# A nanobody against the helical face of ParE

An asparagine on one of the target's helices sat among several side chains of the starting nanobody's CDR3 loop, with a hydrophobic patch nearby. The target was ParE, a plasmid stabilization system protein from Flavobacterium. All structures and binding effects described here were computed, and none was measured.

Target sequence: MRKLVLTTLARENLKDVFEFIEAEFGVNSRVKFANKVSKSLNLIVKNPELFPKSELNIRIHKCVITKQSTLYYTYTIKEIKVLSVFDTRQNPSKIKKFI

Starting nanobody: QVQLVESGGGVVQTGDSLMLSCTVSGHTFSVPVYGWFRQTPRKQREFVAAIIDGIGGSIYGNSVKGRFTVSRDNAKNMVYLRMNSLKPEDTAVYFCAVLNLNGGEIQSESSYDYWGQGTQVTVSS

Structure prediction before any mutation:
């Protein structure tokens, strides 16, 4: 079973998205987002090839969590590494920093 | 077998802080969710907080938001609930629980298959 690991950037991205969603749409929306993140991560762990490769780097996969939020990851035999999370309602230029 | 053991409960005063701990063992879940719930004798079990292992994302019930913090120490197999600014209405038995996500809602007690025995927290006026 692969271990799930987040980069420092990915942890900061998720924190920012959670805070943004709660501030703009309330606690219930934050909870719904958390459920979607958890479901997406379980799918990635079960089959890391399930989601398409990113145009940015063919070794990086992208998982659309919601219409607004995308999670970027890579994986090995032993590990899934979440590199970044991007939400379109935030500054689009931040996607260039996920590596 | 999955086992969860809560500790750190006790009697405190209004305004105090308290930290609950939960030792979690015996599971091999890929993306476990650790939850805290509480129960008083006359109410249903209430969602308090949860954290998705590995991502650090946390969610909180409305009554505790801003006062409570859930955290995870992977190296020690521990889940914590730091409770600040305690009020008499926080008096309850606190349970930790673990969920292996296959479709359940994080805030729903029915989604959690494994539960601790609970620890009493009593907040005096």
């Amino acid at each position: 079973m692969r271990k799930l690991v987040l980069t420092t950037l990915a942890r900061e991205n998720l924190k920012d998205v959670f805070e943004f969603i709660e501030a703009e749409f309330g606690v219930n929306s934050r909870v719904k987002f958390a459920n979607k993140v958890s479901k997406s991560l379980n799918l990635i762990v079960k089959n890391p090839e399930l989601f398409p490769k990113s145009e940015l780097n063919i070794r990086i996969h992208k998982c659309v969590i919601t219409k607004q939020s995308t999670l970027y990851y890579t994986y090995t035999i032993k590990e899934i590494k979440v590199l970044s999370v991007f939400d379109t309602r935030q500054n689009p230029s931040k996607i260039k920093k996920f590596i | 077998q999955v086992q969860l053991v809560e500790s750190g409960g006790g009697v405190v005063q209004t305004g105090d802080s308290l930290m609950l701990s939960c030792t979690v063992s015996g599971h091999t879940f890929s993306v476990p969710v650790y939850g805290w719930f509480r129960q008083t004798p006359r109410k249903q079990r209430e969602f308090v907080a949860a954290i998705i292992d590995g991502i650090g994302g946390s969610i909180y019930g409305n009554s505790v938001k801003g006062r409570f913090t859930v955290s995870r120490d992977n190296a020690k197999n521990m889940v914590y609930l730091r409770m600040n600014s305690l009020k008499p209405e926080d008096t309850a038995v606190y349970f930790c629980a673990v969920l292996n996500l296959n479709g359940g809602e994080i805030q729903s007690e029915s989604s959690y298959d494994y539960w601790g025995q609970g620890t009493q927290v009593t907040v005096s006026s």

Numbering runs sequentially along each chain, without an antibody scheme. The asparagine was target Asn35. CDR1 lay against target Leu4, Leu41 and Val45, while CDR2 reached target Leu6, Leu14 and Ala34. Each round mutated the parent sequence, the best nanobody up to that point, and was compared with it.

## Round 1: Ser30Leu, Val33Thr, Gly103Asp

These mutations were predicted to be very harmful or less so only by degree: the variant fell plainly behind and was dropped. In CDR1, Ser30 had lain against target Met1 and Val45, whereas Val33 and CDR3's Gly103 only grazed the target. The variant could not be placed reliably, leaving the cause unclear.

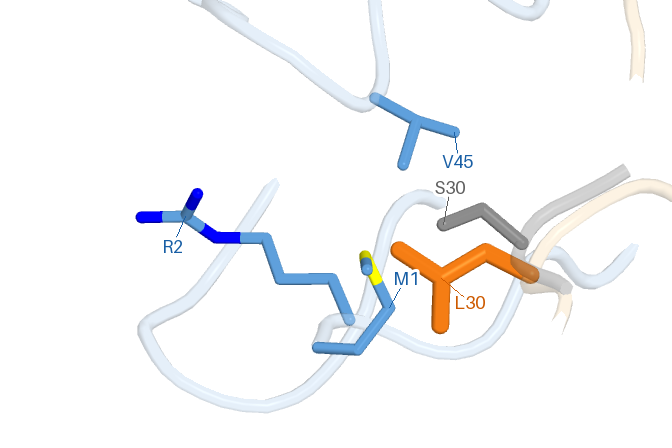
Ser30Leu overlaid on the parent's pose near target Met1, Arg2 and Val45, with the old side chain gray, the new one orange and the target blue. Here and below, any dashes link polar atoms that lie close in one sampled model; the text counts only contacts that most of the models share.

## Round 2: Val31Ala, Leu101Pro, Glu105Leu

This set was predicted to be very helpful and became the parent sequence. Binder Ala31 kept target Leu41 but lost Leu4. Pro101 gave up leucine's side-chain contacts with target Ser38 and Asn42 while retaining the backbone hydrogen bond to Asn42. Leu105 rested against target Asn35, replacing glutamate's hydrogen bond there and its salt bridge to target Lys39. Such losses hardly explain a gain, though proline may have stiffened CDR3.

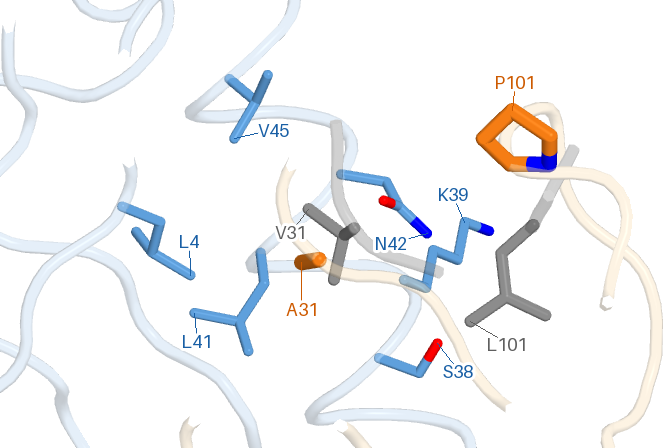
Val31Ala and Leu101Pro beside target Leu4, Ser38, Leu41 and Asn42.

## Round 3: Ala31Phe

Phenylalanine here was predicted to be very harmful. Alanine had sat against target Leu41, and the variant had no dependable pose. The ring was probably too large for this spot, however hydrophobic its surroundings.

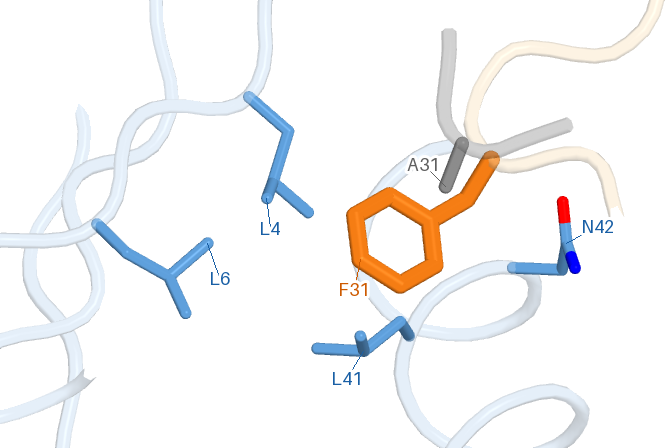
Ala31Phe among target Leu4, Leu6, Leu41 and Asn42.

## Round 4: Gly57Ile

The prediction for this CDR2 mutation was helpful, and it was carried forward. Glycine had only brushed target Phe18, but isoleucine settled against it. Neighbouring binder Ile55 exchanged its Phe18 contact for one with target Leu41. The gain plausibly came from covering more hydrophobic surface.

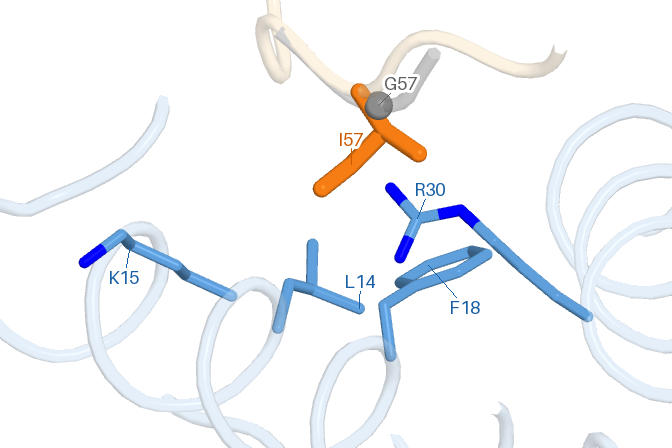
Gly57Ile near target Leu14, Lys15, Phe18 and Arg30.

## Round 5: Ala31Ser, Ile59Leu, Leu105Ile

Together these were predicted to be strongly harmful. Binder Ile59 had fitted against target Arg30, Val31 and Ala34, Leu105 had met Asn35, and Ala31 had made only light contact. No trustworthy pose emerged. Altered branching or the added hydroxyl might have spoiled the fit.

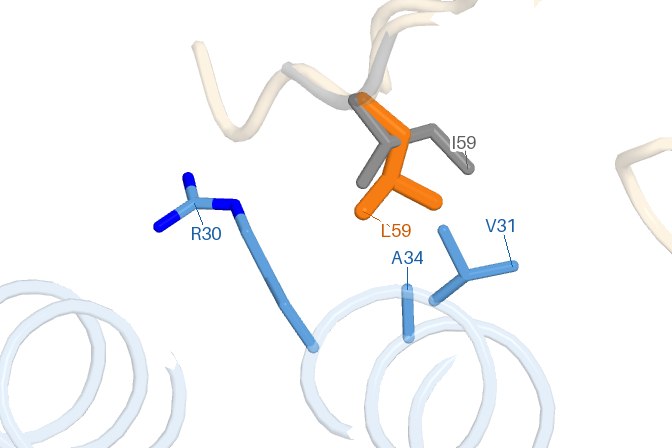
Ile59Leu superimposed on the parent's pose beside target Arg30, Val31 and Ala34.

## Round 6: Leu105Phe

A strongly harmful effect was predicted. Phenylalanine lay against target Asn35 just as leucine had, while framework Lys65 lost contact with target Val27. The ring may have shifted the nanobody, but the contacts did not explain so large a penalty.

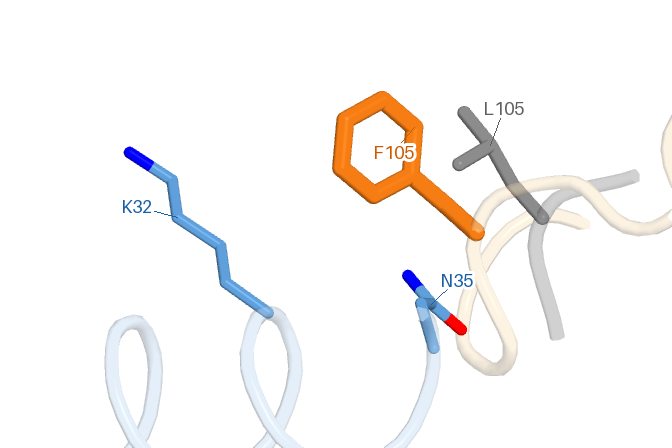
Leu105Phe next to target Lys32 and Asn35.

## Round 7: Ile106Pro

This mutation was predicted to be severely harmful. Ile106 had covered target Ala34 and Asn35 and hydrogen-bonded to Asn35 through its backbone. The variant found no reliable pose. Proline lacks an amide hydrogen and restricts the backbone, either of which could have broken that bond.

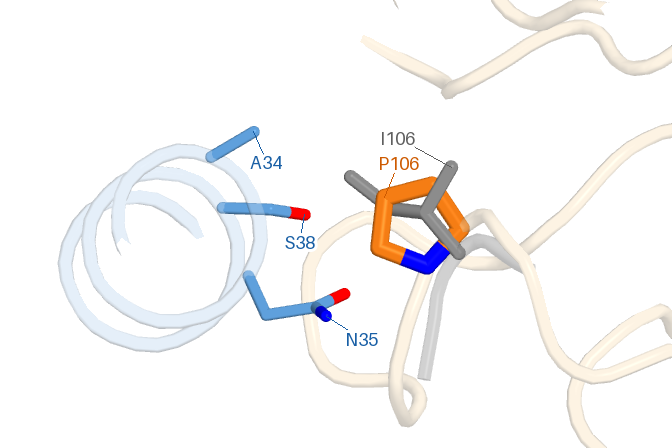
Ile106Pro overlaid on the parent's pose near target Ala34, Asn35 and Ser38.

## Round 8: Ile55Lys, Ile57Thr, Gly104Asn

The combination was predicted to be very harmful. Ile55 had nestled among target Leu6, Leu14 and Leu41, Ile57 had met Phe18, and Gly104 had skimmed Asn35. The variant's placement was uncertain. Charge and polarity on the hydrophobic patch were likely culprits, although no mutation was isolated.

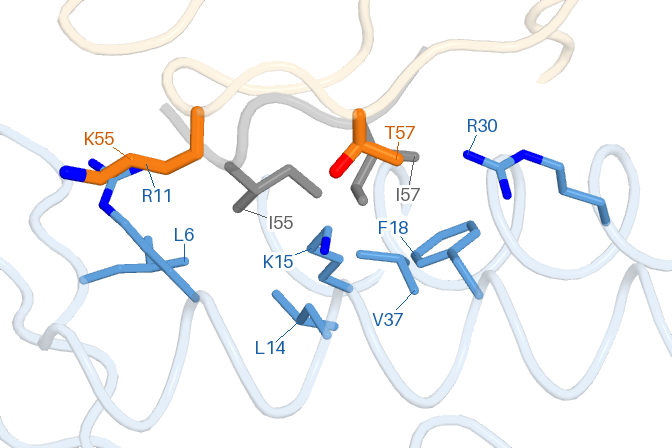
Ile55Lys and Ile57Thr laid onto the parent's pose near target Leu6, Leu14 and Phe18.

## Round 9: Ser58Trp, Leu105Gln, Ile106Met

These were predicted to be harmless, but with no real gain the parent sequence stayed. Trp58 kept the backbone hydrogen bond to target Arg30, and Met106 reproduced isoleucine's contacts. Gln105 still lay against target Asn35 and added a hydrogen bond to it. Elsewhere, binder Tyr60 gained a hydrogen bond to target Glu22, and Ile52 lost target Ala34. Backbone bonds can survive side-chain replacement, which may explain the tolerance.

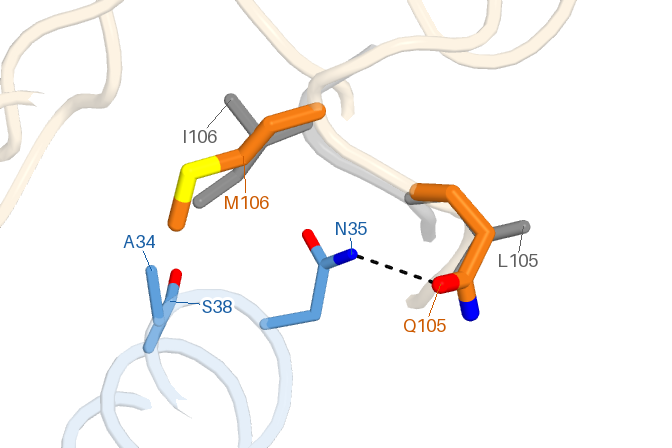
Ile106Met and Leu105Gln beside target Ala34, Asn35 and Ser38.

## Round 10: Ile52Phe, Ile55Trp, Ser58Thr

This CDR2 set was predicted to be highly harmful. Ile52 had touched target Ala34, Ile55 the leucine patch, and the Ser58 backbone Arg30. No convincing pose was found, perhaps because the aromatic rings crowded spaces that had suited isoleucine.

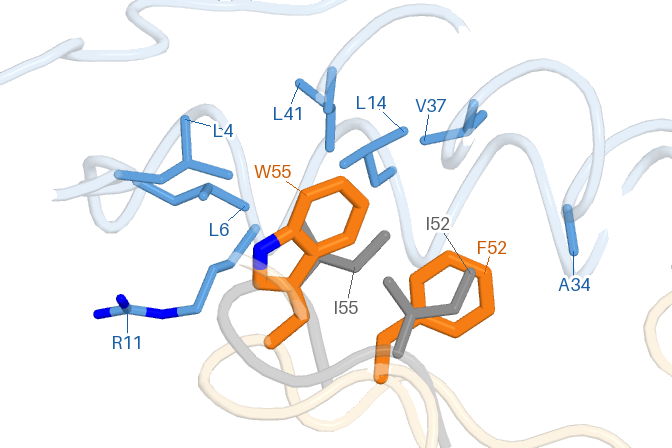
Ile55Trp and Ile52Phe among target Leu6, Leu14, Ala34 and Leu41.

## Round 11: Ile52Arg

Arginine was predicted to be very harmful, and the variant could not be positioned with confidence. Target Ala34, isoleucine's partner, offered only a methyl group, probably a poor match for a long, charged side chain.

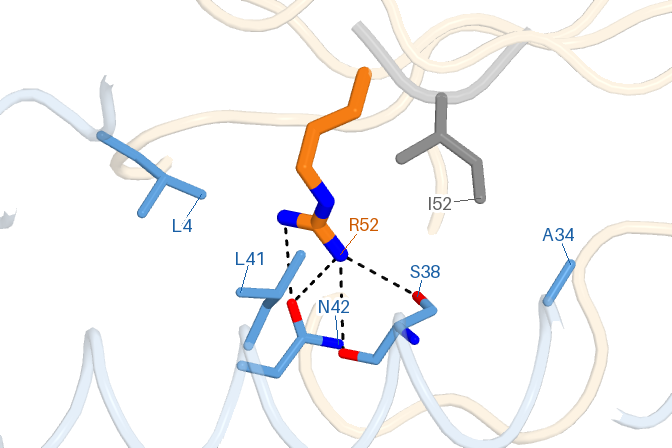
Ile52Arg near target Ala34, Ser38 and Leu41.

## Round 12: Val33His, Leu105Ser, Gln107Tyr

The predicted effect was again very harmful. Gln107 had lain against target Val31 and hydrogen-bonded to Asn35, Leu105 had flanked Asn35, and Val33 had grazed Ser38. The new pose was unreliable, so disruption around the asparagine was only a possible cause.

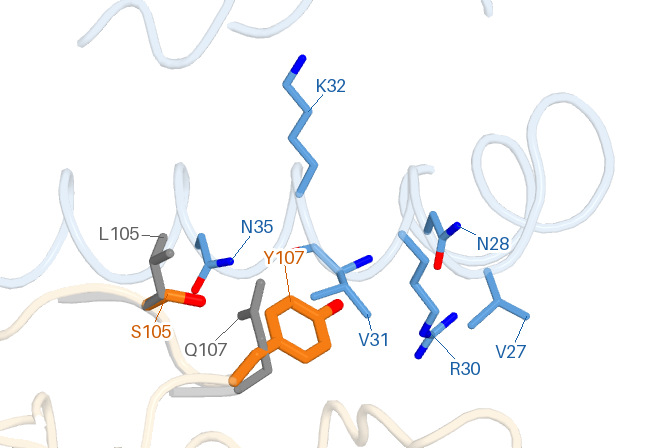
Gln107Tyr and Leu105Ser superimposed on the parent's pose near target Val31, Lys32 and Asn35.

## Round 13: Ile57His

Histidine was predicted to be strongly harmful. The nanobody adopted a different pose, in which residue 57 had left target Phe18 to contact Ser38 and Leu41, hydrogen-bonding to the serine. That bond apparently could not compensate for losing the original fit.

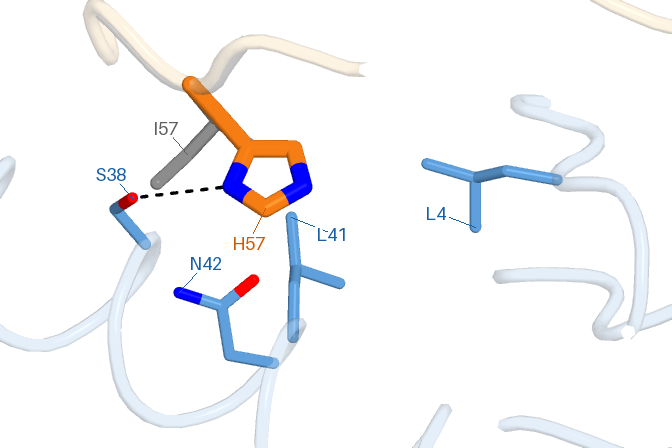
Ile57His near target Ser38 and Leu41, with the parent laid onto the new pose.

## Round 14: Gly56Gln, Pro101Leu, Gln107Val

These mutations were predicted to be very harmful. Binder residue 56 made no steady contact either way, and Leu101 kept the backbone bond to target Asn42. Val107 still touched target Val31 but lost the hydrogen bond to Asn35. That loss could have mattered, as could changes in loop shape from removing glycine and proline.

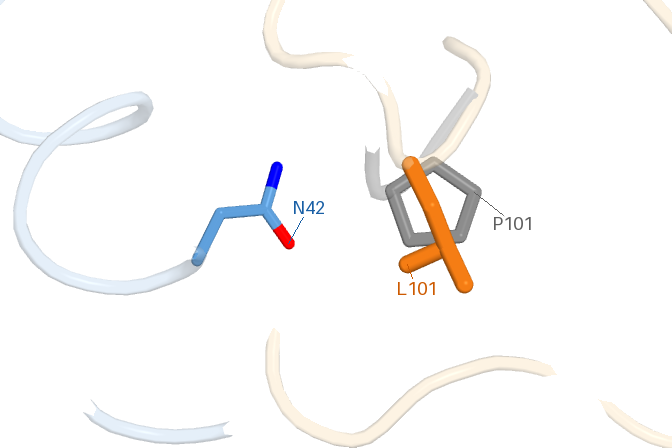
Pro101Leu beside target Asn42.

## Round 15: Ser30Val, Ile57Arg, Ile106Tyr

A large, harmful change was predicted for this set. Ser30 had touched target Met1 and Val45 and hydrogen-bonded to the Arg2 backbone, which valine's side chain cannot do. The isoleucines had covered target Phe18, Ala34 and Asn35. Without a credible pose, the lost hydroxyl, added charge and extra bulk all remained suspects.

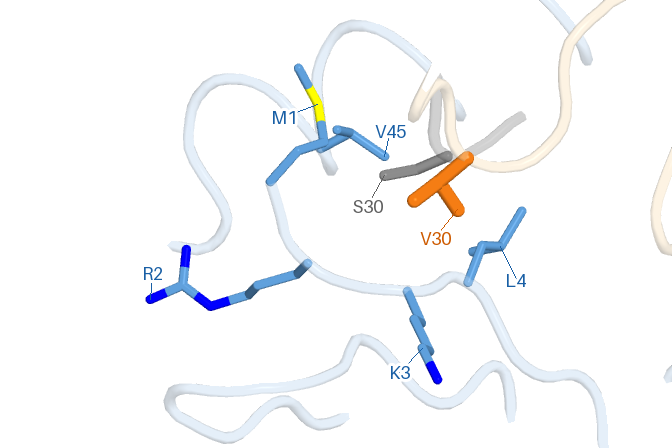
Ser30Val overlaid on the parent's pose near target Met1, Arg2 and Val45.

## Round 16: Ala31Val, Gly54Ala, Gly104Pro

This set was predicted to be helpful and was kept. The restored binder Val31 made fuller contact with target Leu41 and Asn42. Ala54 preserved the backbone hydrogen bond to target Arg11, and Pro104, like glycine, only skimmed Asn35. Binder Ser30 lost target Met1, and Leu105 lost Asn35. Better filling or stiffer loops might explain the gain, but their effects were not separated.

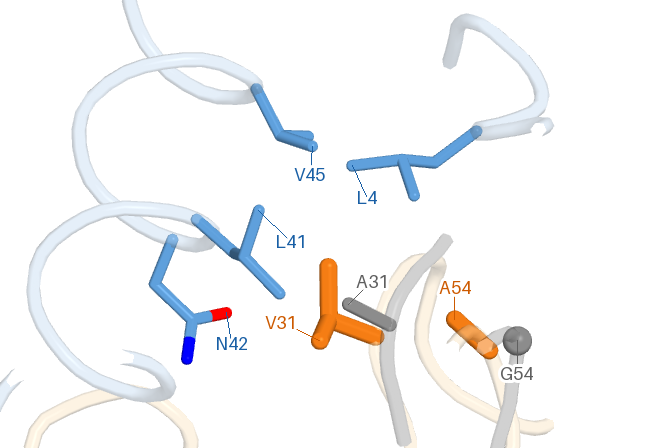
Ala31Val and Gly54Ala, with target Leu4, Leu41, Asn42 and Val45.

## What the predictions favor

The best design came from round 16. It carried Gly54Ala, Gly57Ile, Leu101Pro, Gly104Pro and Glu105Leu, had a confidently modelled interface, and was predicted to bind far better than the start.

Final nanobody: QVQLVESGGGVVQTGDSLMLSCTVSGHTFSVPVYGWFRQTPRKQREFVAAIIDAIGISIYGNSVKGRFTVSRDNAKNMVYLRMNSLKPEDTAVYFCAVLNPNGPLIQSESSYDYWGQGTQVTVSS

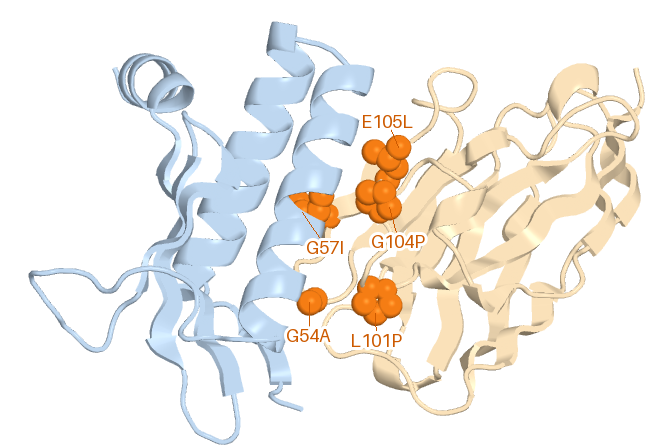
The final complex, with the target pale blue, the nanobody pale orange and side chains that differ from the start as orange spheres.

The predictions favored medium-sized aliphatic side chains across CDR2: Ile52 against target Ala34, Ile55 against Leu6 and Leu14, Ile57 against Phe18, and Ile59 against Arg30, Val31 and Ala34. Only Ile57 was shown to be a gain on its own. In CDR1, they favored a small hydrophobic residue at 31 beside target Leu41, with Ser30 bonding to the target's Arg2 backbone.

Target Asn35 was held by the backbone of binder residue 106, which accepted isoleucine or methionine, and by Gln107. The backbones of binder residues 54 and 58 bonded to target Arg11 and Arg30, and framework Lys65 paired with target Glu22. The prolines at binder positions 101 and 104 arrived in helpful sets, though neither was tested alone.

The clearest things to avoid were phenylalanine at binder position 31 or 105, arginine at 52, histidine at 57 and proline at 106, each predicted to be very harmful by itself.